User: The target is a C40 family peptidase from Gammaproteobacteria.

Target sequence: MRQLGVPYRYGGSNPNGFDCSGLVHYSYNKAGKSVPRTTGALWDDARPVAEANLRAGDLLFFRISGKMSHVGLYIGGGRFVHAPSSGKRVTVADLQSDFYSSALIRAGRPR

Starting nanobody: QVQLQESGGGLVQPGGSLRLSCAASGTTLGLILMGWYRQAPGKERELVASILGDDITNYAESVEGRFTISRDNVKNTLYLQMNSLKPEDTAMYYCRDDLTDSWGQGTQVTVSS

Computed backbone of the complex, before any changes:
Amino acid sequence: MRQLGVPYRYGGSNPNGFDCSGLVHYSYNKAGKSVPRTTGALWDDARPVAEANLRAGDLLFFRISGKMSHVGLYIGGGRFVHAPSSGKRVTVADLQSDFYSSALIRAGRPR
Amino acid sequence: QVQLQESGGGLVQPGGSLRLSCAASGTTLGLILMGWYRQAPGKERELVASILGDDITNYAESVEGRFTISRDNVKNTLYLQMNSLKPEDTAMYYCRDDLTDSWGQGTQVTVSS
Repeated sequence: MRQLGVPYRYGGSNPNGFDCSGLVHYSYNKAGKSVPRTTGALWDDARPVAEANLRAGDLLFFRISGKMSHVGLYIGGGRFVHAPSSGKRVTVADLQSDFYSSALIRAGRPR
Repeated sequence: QVQLQESGGGLVQPGGSLRLSCAASGTTLGLILMGWYRQAPGKERELVASILGDDITNYAESVEGRFTISRDNVKNTLYLQMNSLKPEDTAMYYCRDDLTDSWGQGTQVTVSS
């Protein structure tokens, strides 16, 4: 079941629909690693990673609408995959775009 | 779209080793979650091993300790090192990229006593 193009679904954590942290949770579970389900818990669990040390699999935490509320999965080459919001679908985005570069709070690596 | 091509299969005696390769080409936008699957005649396709990023790995219980999944990001190649092979490992082995749900055509591994 592909991840790209899967609709955003609040509370979703499988290929029928993902929210932002649900996509992360699913991807890590497929690789046999248990991580927290929610964005806030992921933020609390992950150790900070400097942007220069990003690796595929690292988490990117974003401030959206004034608070840390969004997480994406770094895939290398300055790109990440995420489930953006209701009405959108799982997609790849450019970390260096004006919107995401200014919204990024920090990167983290699940323990 | 990513294009996947497996190689390295063959005929081997029990206890032997093989190393499978999966070369990725086309749109290789960070092969983030990849895996090896196998299908024996008359059986359903099953996950053998998966890798997230460079080093977060998972294995089917039946192969743990004997098989190792790894990747080379410079060559965009996924590997499966198979040691201590058993007749029950006989199957067609497939490489998959989970993000795009892309599959290779498979490589046959036959372990015969």

Reply: All structures and binding changes here are computed predictions, unconfirmed by measurement.

User: With each chain numbered sequentially, binder L33 rests against target S27 and K30. True or false: with L33->I, predicted binding falls below that of the starting design.

Reply: True, it is predicted to bind less well, and no reliable pose emerges. Isoleucine branches closer to the backbone, which may fit this target helix poorly.

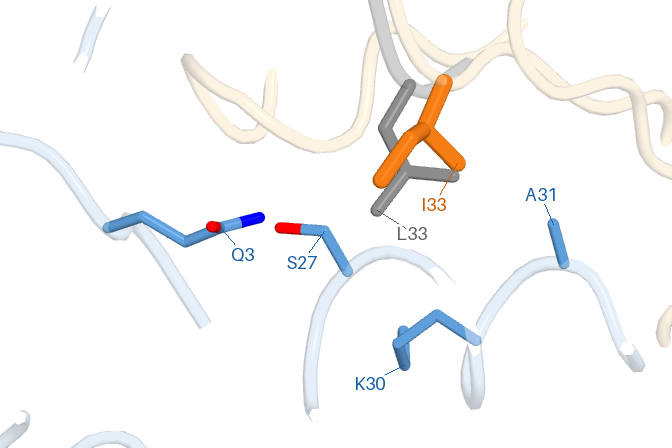
Binder L33->I near target Q3, S27, K30 and A31, with the old side chain gray, the new one orange and target residues blue. Only one of the repeated predictions is pictured each time, with dashes for its possible hydrogen bonds; the description keeps to bonds found in a majority of the models.

User: Binder L99 meets target Q3 and L4 through packing and backbone hydrogen bonds. Does L99->W strengthen or weaken the complex?

Reply: It weakens the modelled complex, leaving the binder's placement uncertain. The indole may be too bulky here.

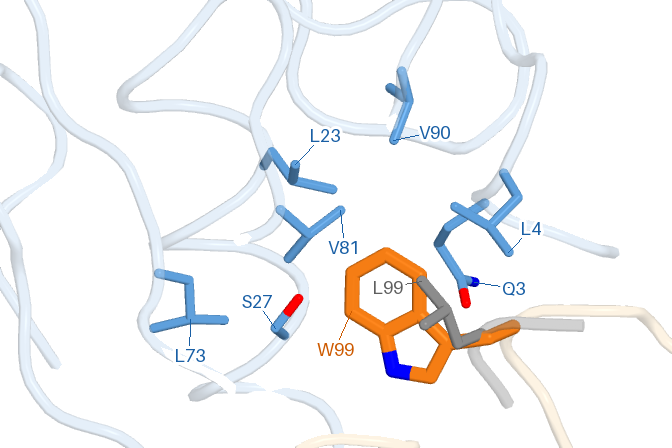
Binder L99->W near target Q3, L4, L23 and V81.

User: Binder I56 lies against target Y28 and K33. Does the I56->W candidate bind more tightly than the starting design?

Reply: Yes, it is predicted to, and it becomes the best design so far. W56 keeps the same partners, and its broad ring probably covers more of the tyrosine and the lysine's hydrocarbon stem.

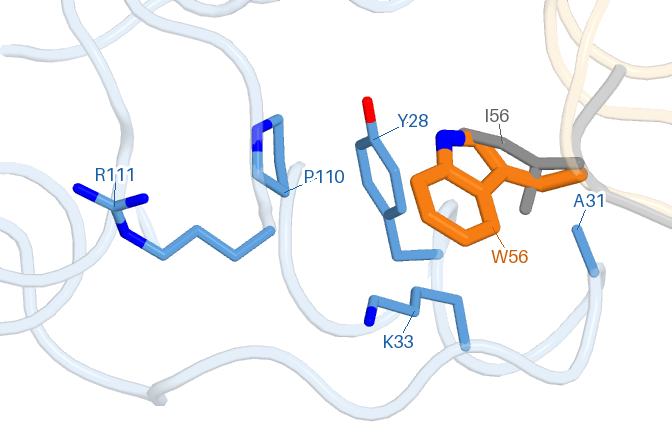
Binder I56->W near target Y28, A31, K33 and P110.

User: Binder W56 touches target Y28 and K33, while binder D98 hydrogen-bonds to target Q3 and forms a salt bridge with K30. True or false: W56->N with D98->F binds less well than the best design so far.

Reply: True, predicted binding is far weaker, with no dependable pose. Losing the ring, the salt bridge or both could be responsible.

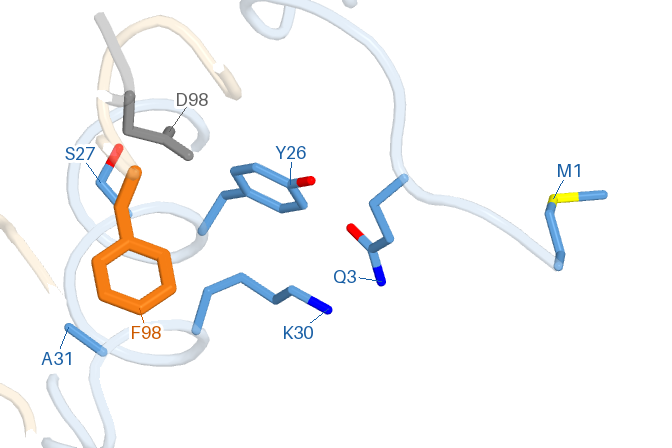
Binder D98->F near target Q3, Y26 and K30.

User: Does L33->P, at the binder leucine touching target S27 and K30, strengthen or weaken the complex?

Reply: It greatly weakens the predicted complex, and the pose is unresolved. Proline may both remove packing and distort the backbone.

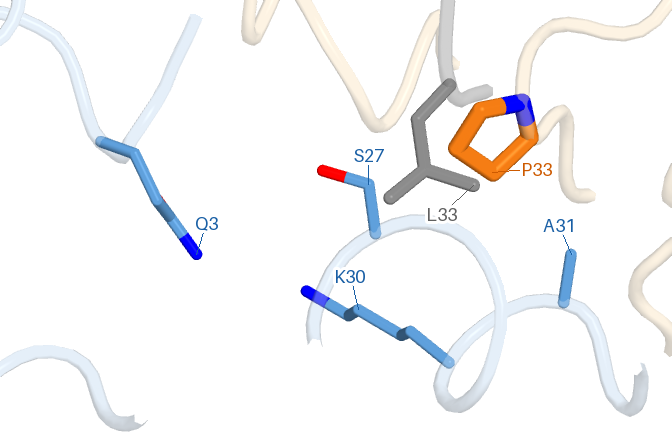
Binder L33->P near target S27, K30 and A31.

User: Binder D54 only grazes target R55 and A56. Does the D54->T candidate bind more tightly?

Reply: Yes, predicted binding improves, and the replacement is kept. T54 makes no persistent target contact, so the contacts do not explain the gain.

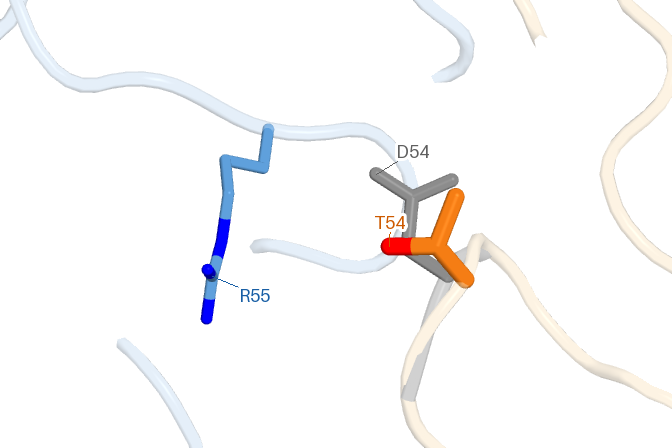
Binder D54->T near target R55.

User: True or false: with L99->R, replacing the binder leucine beside target Q3 and L4, binding falls off.

Reply: True, it is predicted to fall sharply, and no clear pose forms. A charged side chain probably suits these largely nonpolar surroundings poorly.

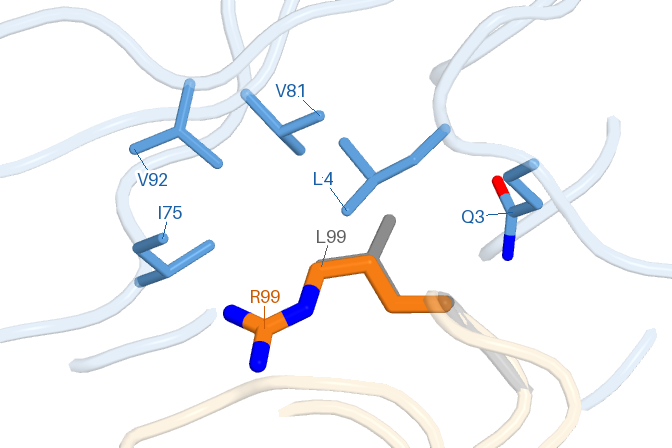
Binder L99->R, overlaid on the earlier pose, near target Q3, L4, I75 and V81.

User: Binder S50 hydrogen-bonds to the backbone of target K30. Binder R96 does so with target M1, but sits near K30's like charge. Does S50->G with R96->L strengthen or weaken the complex?

Reply: It weakens the computed complex greatly, leaving no trustworthy pose. Lost hydrogen bonds may outweigh any relief of repulsion, though neither replacement is isolated.

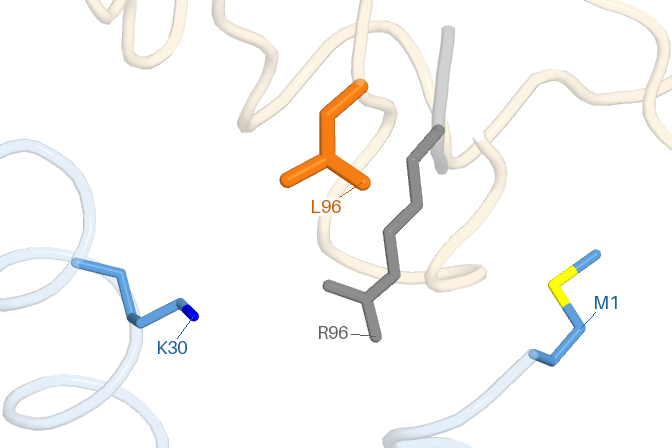
Binder R96->L near target M1 and K30.

User: Binder G53 brushes target A56, and binder L99 lies along target Q3 and L4. Does the candidate with G53->K and L99->V bind more tightly?

Reply: No, far less tightly in the prediction, with its placement unclear. Lysine could crowd the loop, or valine could be too short.

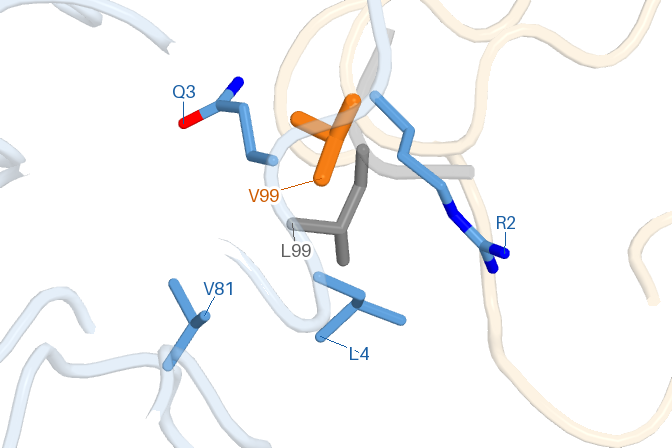
Binder L99->V, overlaid on the earlier pose, near target Q3, L4 and V81.

User: True or false: L99->H alone, at that same contact with target Q3 and L4, reduces binding.

Reply: True, the predicted loss is large, and the pose is uncertain. Together with tryptophan and arginine, histidine suggests that both leucine's shape and its nonpolar character matter.

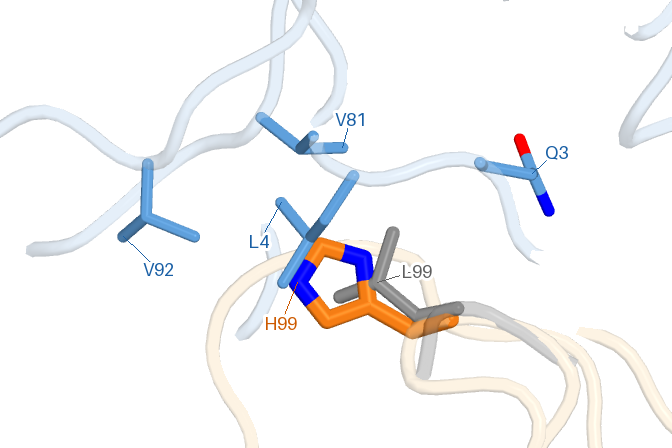
Binder L99->H, overlaid on the earlier pose, near target Q3, L4, V81 and V92.

User: Binder D98 has a hydrogen bond to target Q3 and a salt bridge to K30. Does D98->E strengthen or weaken the complex?

Reply: It greatly strengthens the predicted complex and is carried forward. E98 keeps the salt bridge, packs against target K30 and hydrogen-bonds to Y26. The pose shifts: binder T27 gains target L4, and binder L29 gains target V81 and T91, while binder I32 leaves target L73 and binder L99 leaves target Q3. The extra methylene plausibly lets the binder resettle without giving up the charge pair.

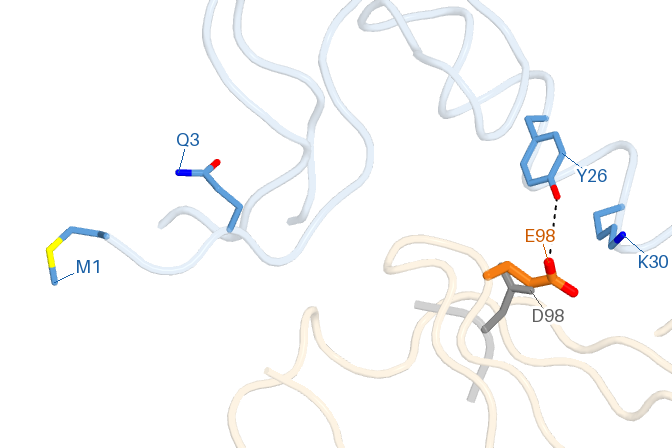
Binder D98->E near target Q3, Y26 and K30.

User: Binder D101 now has no lasting target contact. Does the D101->T candidate bind more tightly?

Reply: No, predicted binding is about the same, so D101 stays. Threonine skims target V6 and P15, while binder L29 loses target V81, apparently with little net effect.

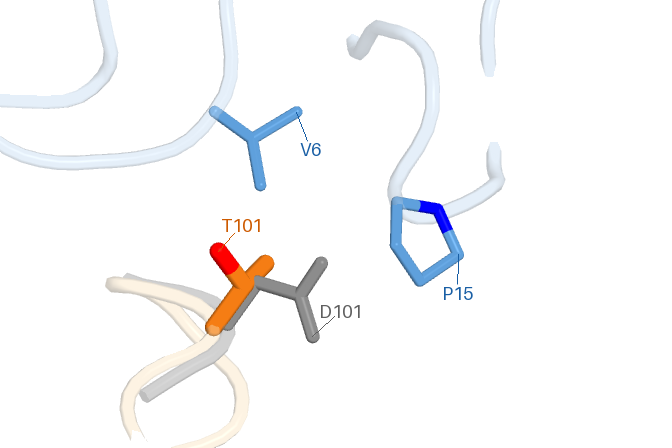
Binder D101->T near target V6 and P15.

User: Binder T28 lightly touches target V92. True or false: T28->E reduces binding.

Reply: False; it is expected to bind about as well, and is not adopted. Glutamate only grazes target R79 and V92, without a salt bridge, and binder T27 loses target L4. The position seems peripheral.

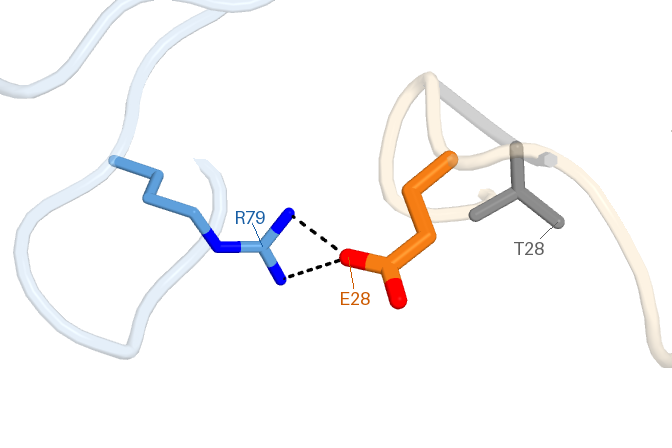
Binder T28->E near target R79.

User: Binder W56 covers target Y28 and K33. Binder L99 now rests on target F18 and L23, with a backbone hydrogen bond to V6. Does W56->N with L99->F strengthen or weaken the complex?

Reply: It weakens the modelled complex greatly. N56 retains only target Y28. The pose shifts, with F99 against target Q3, L73 and V81 and backbone-bonded to Q3 and L4. Binder D101 gains target R2, but binder T27 and L29 lose their recently gained packing. Either replacement could drive the loss.

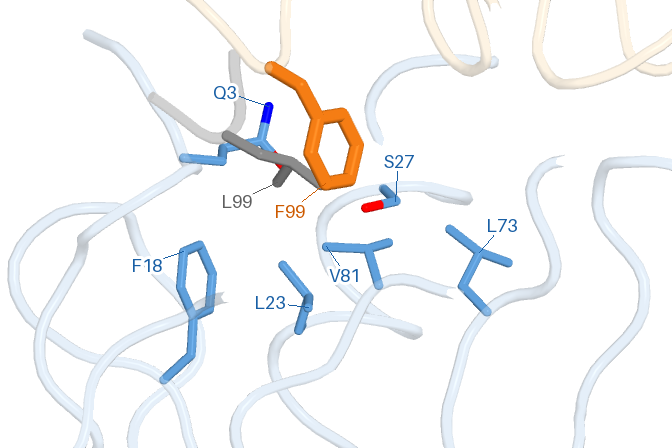
Binder L99->F near target Q3, F18, L23, L73 and V81.

User: Binder I32 sits against target A56 and I75, while binder D101 has no steady partner. Does the candidate with I32->F and D101->T bind more tightly?

Reply: Yes, it is predicted to, and both replacements are kept. F32 spans target A56, G57, L73 and I75, and T101 meets target P15. Binder T28 gains target R2, binder L29 trades target T91 for I75, and binder T54 hydrogen-bonds to target A56's backbone, while binder T27 loses target L4. Since D101->T alone changes little, the ring's fuller coverage of a hydrophobic patch is the likelier cause.

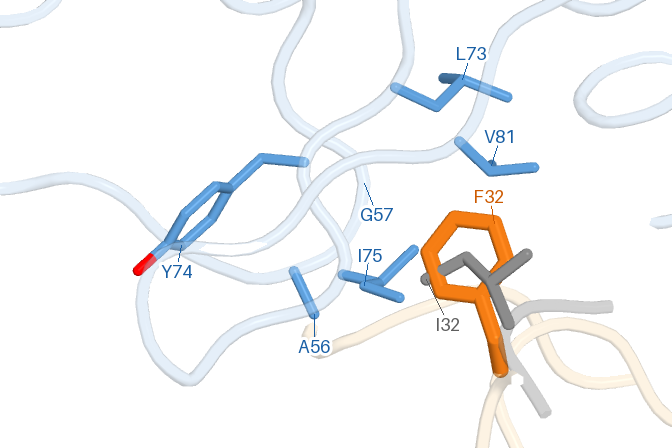
Binder I32->F near target A56, G57, L73 and I75.

User: Binder L52 nestles against target S27, Y28 and A31. True or false: L52->I binds less well than the best design so far.

Reply: True, far less well by prediction. I52 keeps those partners, but binder T54 loses target R55 and its backbone-to-backbone bond with A56, and binder T28 loses target R2. The altered branching may nudge the loops out of place.

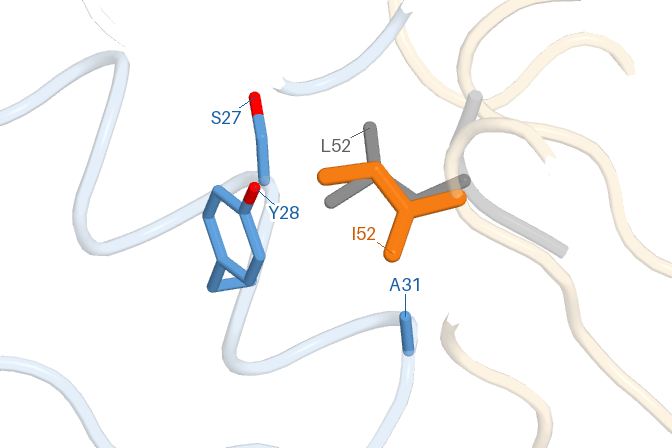
Binder L52->I near target S27, Y28 and A31.

User: Binder L29 contacts target L4, I75 and V81, and binder G53 just reaches target A56 and G57. Does L29->P with G53->D strengthen or weaken the complex?

Reply: It greatly weakens the predicted complex, with no settled pose. Proline may disrupt hydrophobic packing, or aspartate may not fit where glycine does.

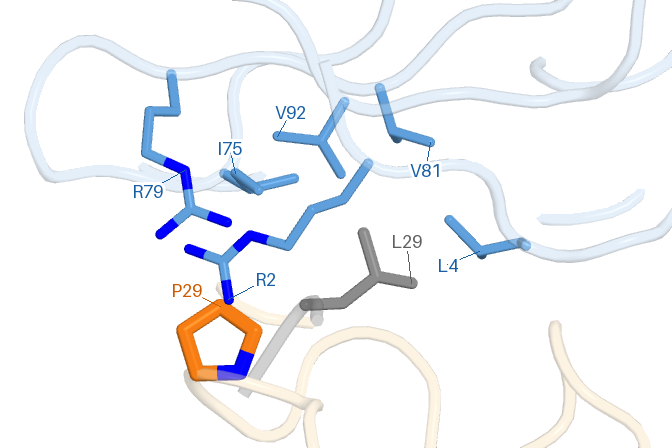
Binder L29->P, overlaid on the earlier pose, near target L4, I75 and V81.

User: Binder T101 leans on target P15. Does the T101->A candidate bind more tightly?

Reply: No, about as tightly in the model, so T101 stays. Alanine also touches target P15, suggesting that the hydroxyl is dispensable.

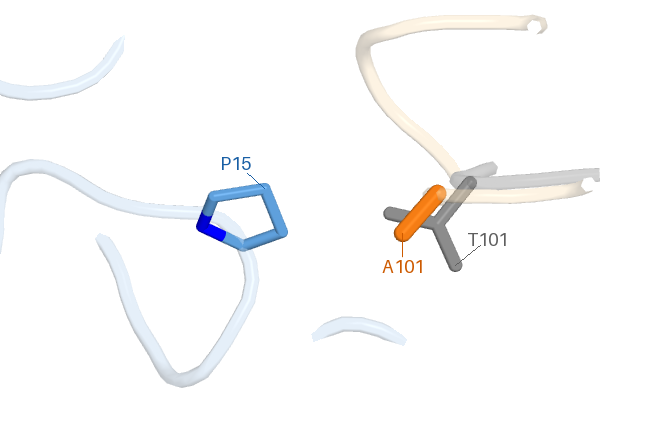
Binder T101->A near target P15.

User: Binder L29 sits among target L4, I75 and V81, and binder S50 bonds to target K30's backbone. True or false: L29->I with S50->Y reduces binding.

Reply: True, predicted binding drops steeply, and the binder cannot be placed reliably. Changed branching or tyrosine's bulk could each be at fault.

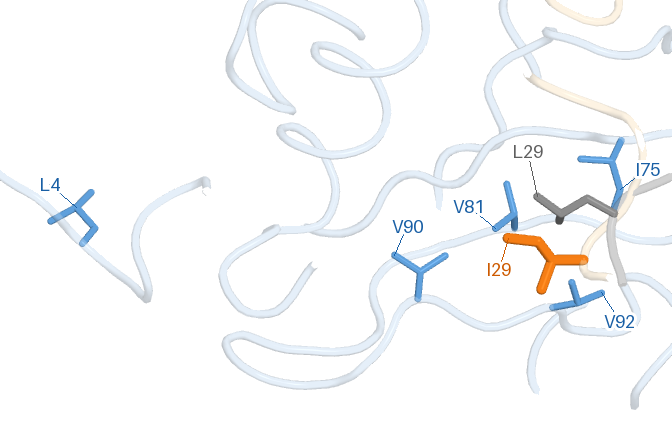
Binder L29->I near target L4, I75, V81 and V92.

User: Which design comes out best, and what does this target want?

Reply: The best carries I32->F, D54->T, I56->W, D98->E and D101->T, and is predicted to bind far better than the start, with a confidently modelled interface.

Its sequence: QVQLQESGGGLVQPGGSLRLSCAASGTTLGLFLMGWYRQAPGKERELVASILGTDWTNYAESVEGRFTISRDNVKNTLYLQMNSLKPEDTAMYYCRDELTTSWGQGTQVTVSS

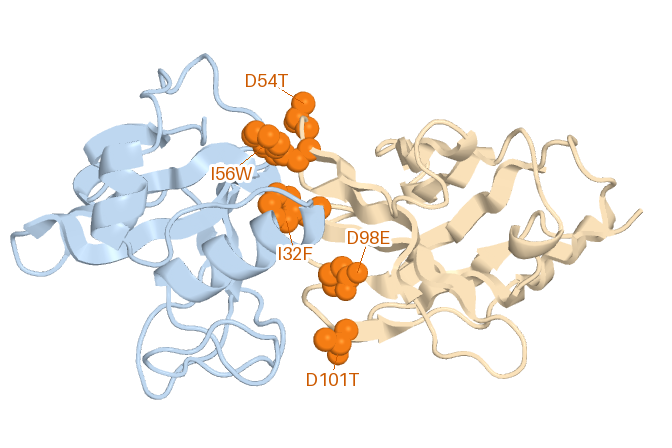
The final complex, with the target pale blue, the binder pale orange and side chains that differ from the start as orange spheres.

The predictions favor a close fit around the target helix bearing Y26 to A31. On the binder, that means leucines at 33 and 52, tryptophan at 56 against target Y28 and K33, and glutamate at 98 paired with target K30. Binder S50 hydrogen-bonds to that lysine's backbone, and binder D55 pairs with target R55, though neither is tested alone.

They also favor covering the target's hydrophobic surface: binder F32 on target A56, L73 and I75, binder L29 on target L4, I75 and V81, and binder L99 on target F18, L23 and Y26. Threonine is preferred to aspartate at binder position 54, while 28 and 101 tolerate the replacements tried.

The changes to avoid in the binder are isoleucine at 33 or 52, proline at 33, and bulky aromatic, polar or charged side chains at 99. Replacements at 29, 50, 53 and 96 also accompany large predicted losses, but only in pairs, so their individual costs remain uncertain.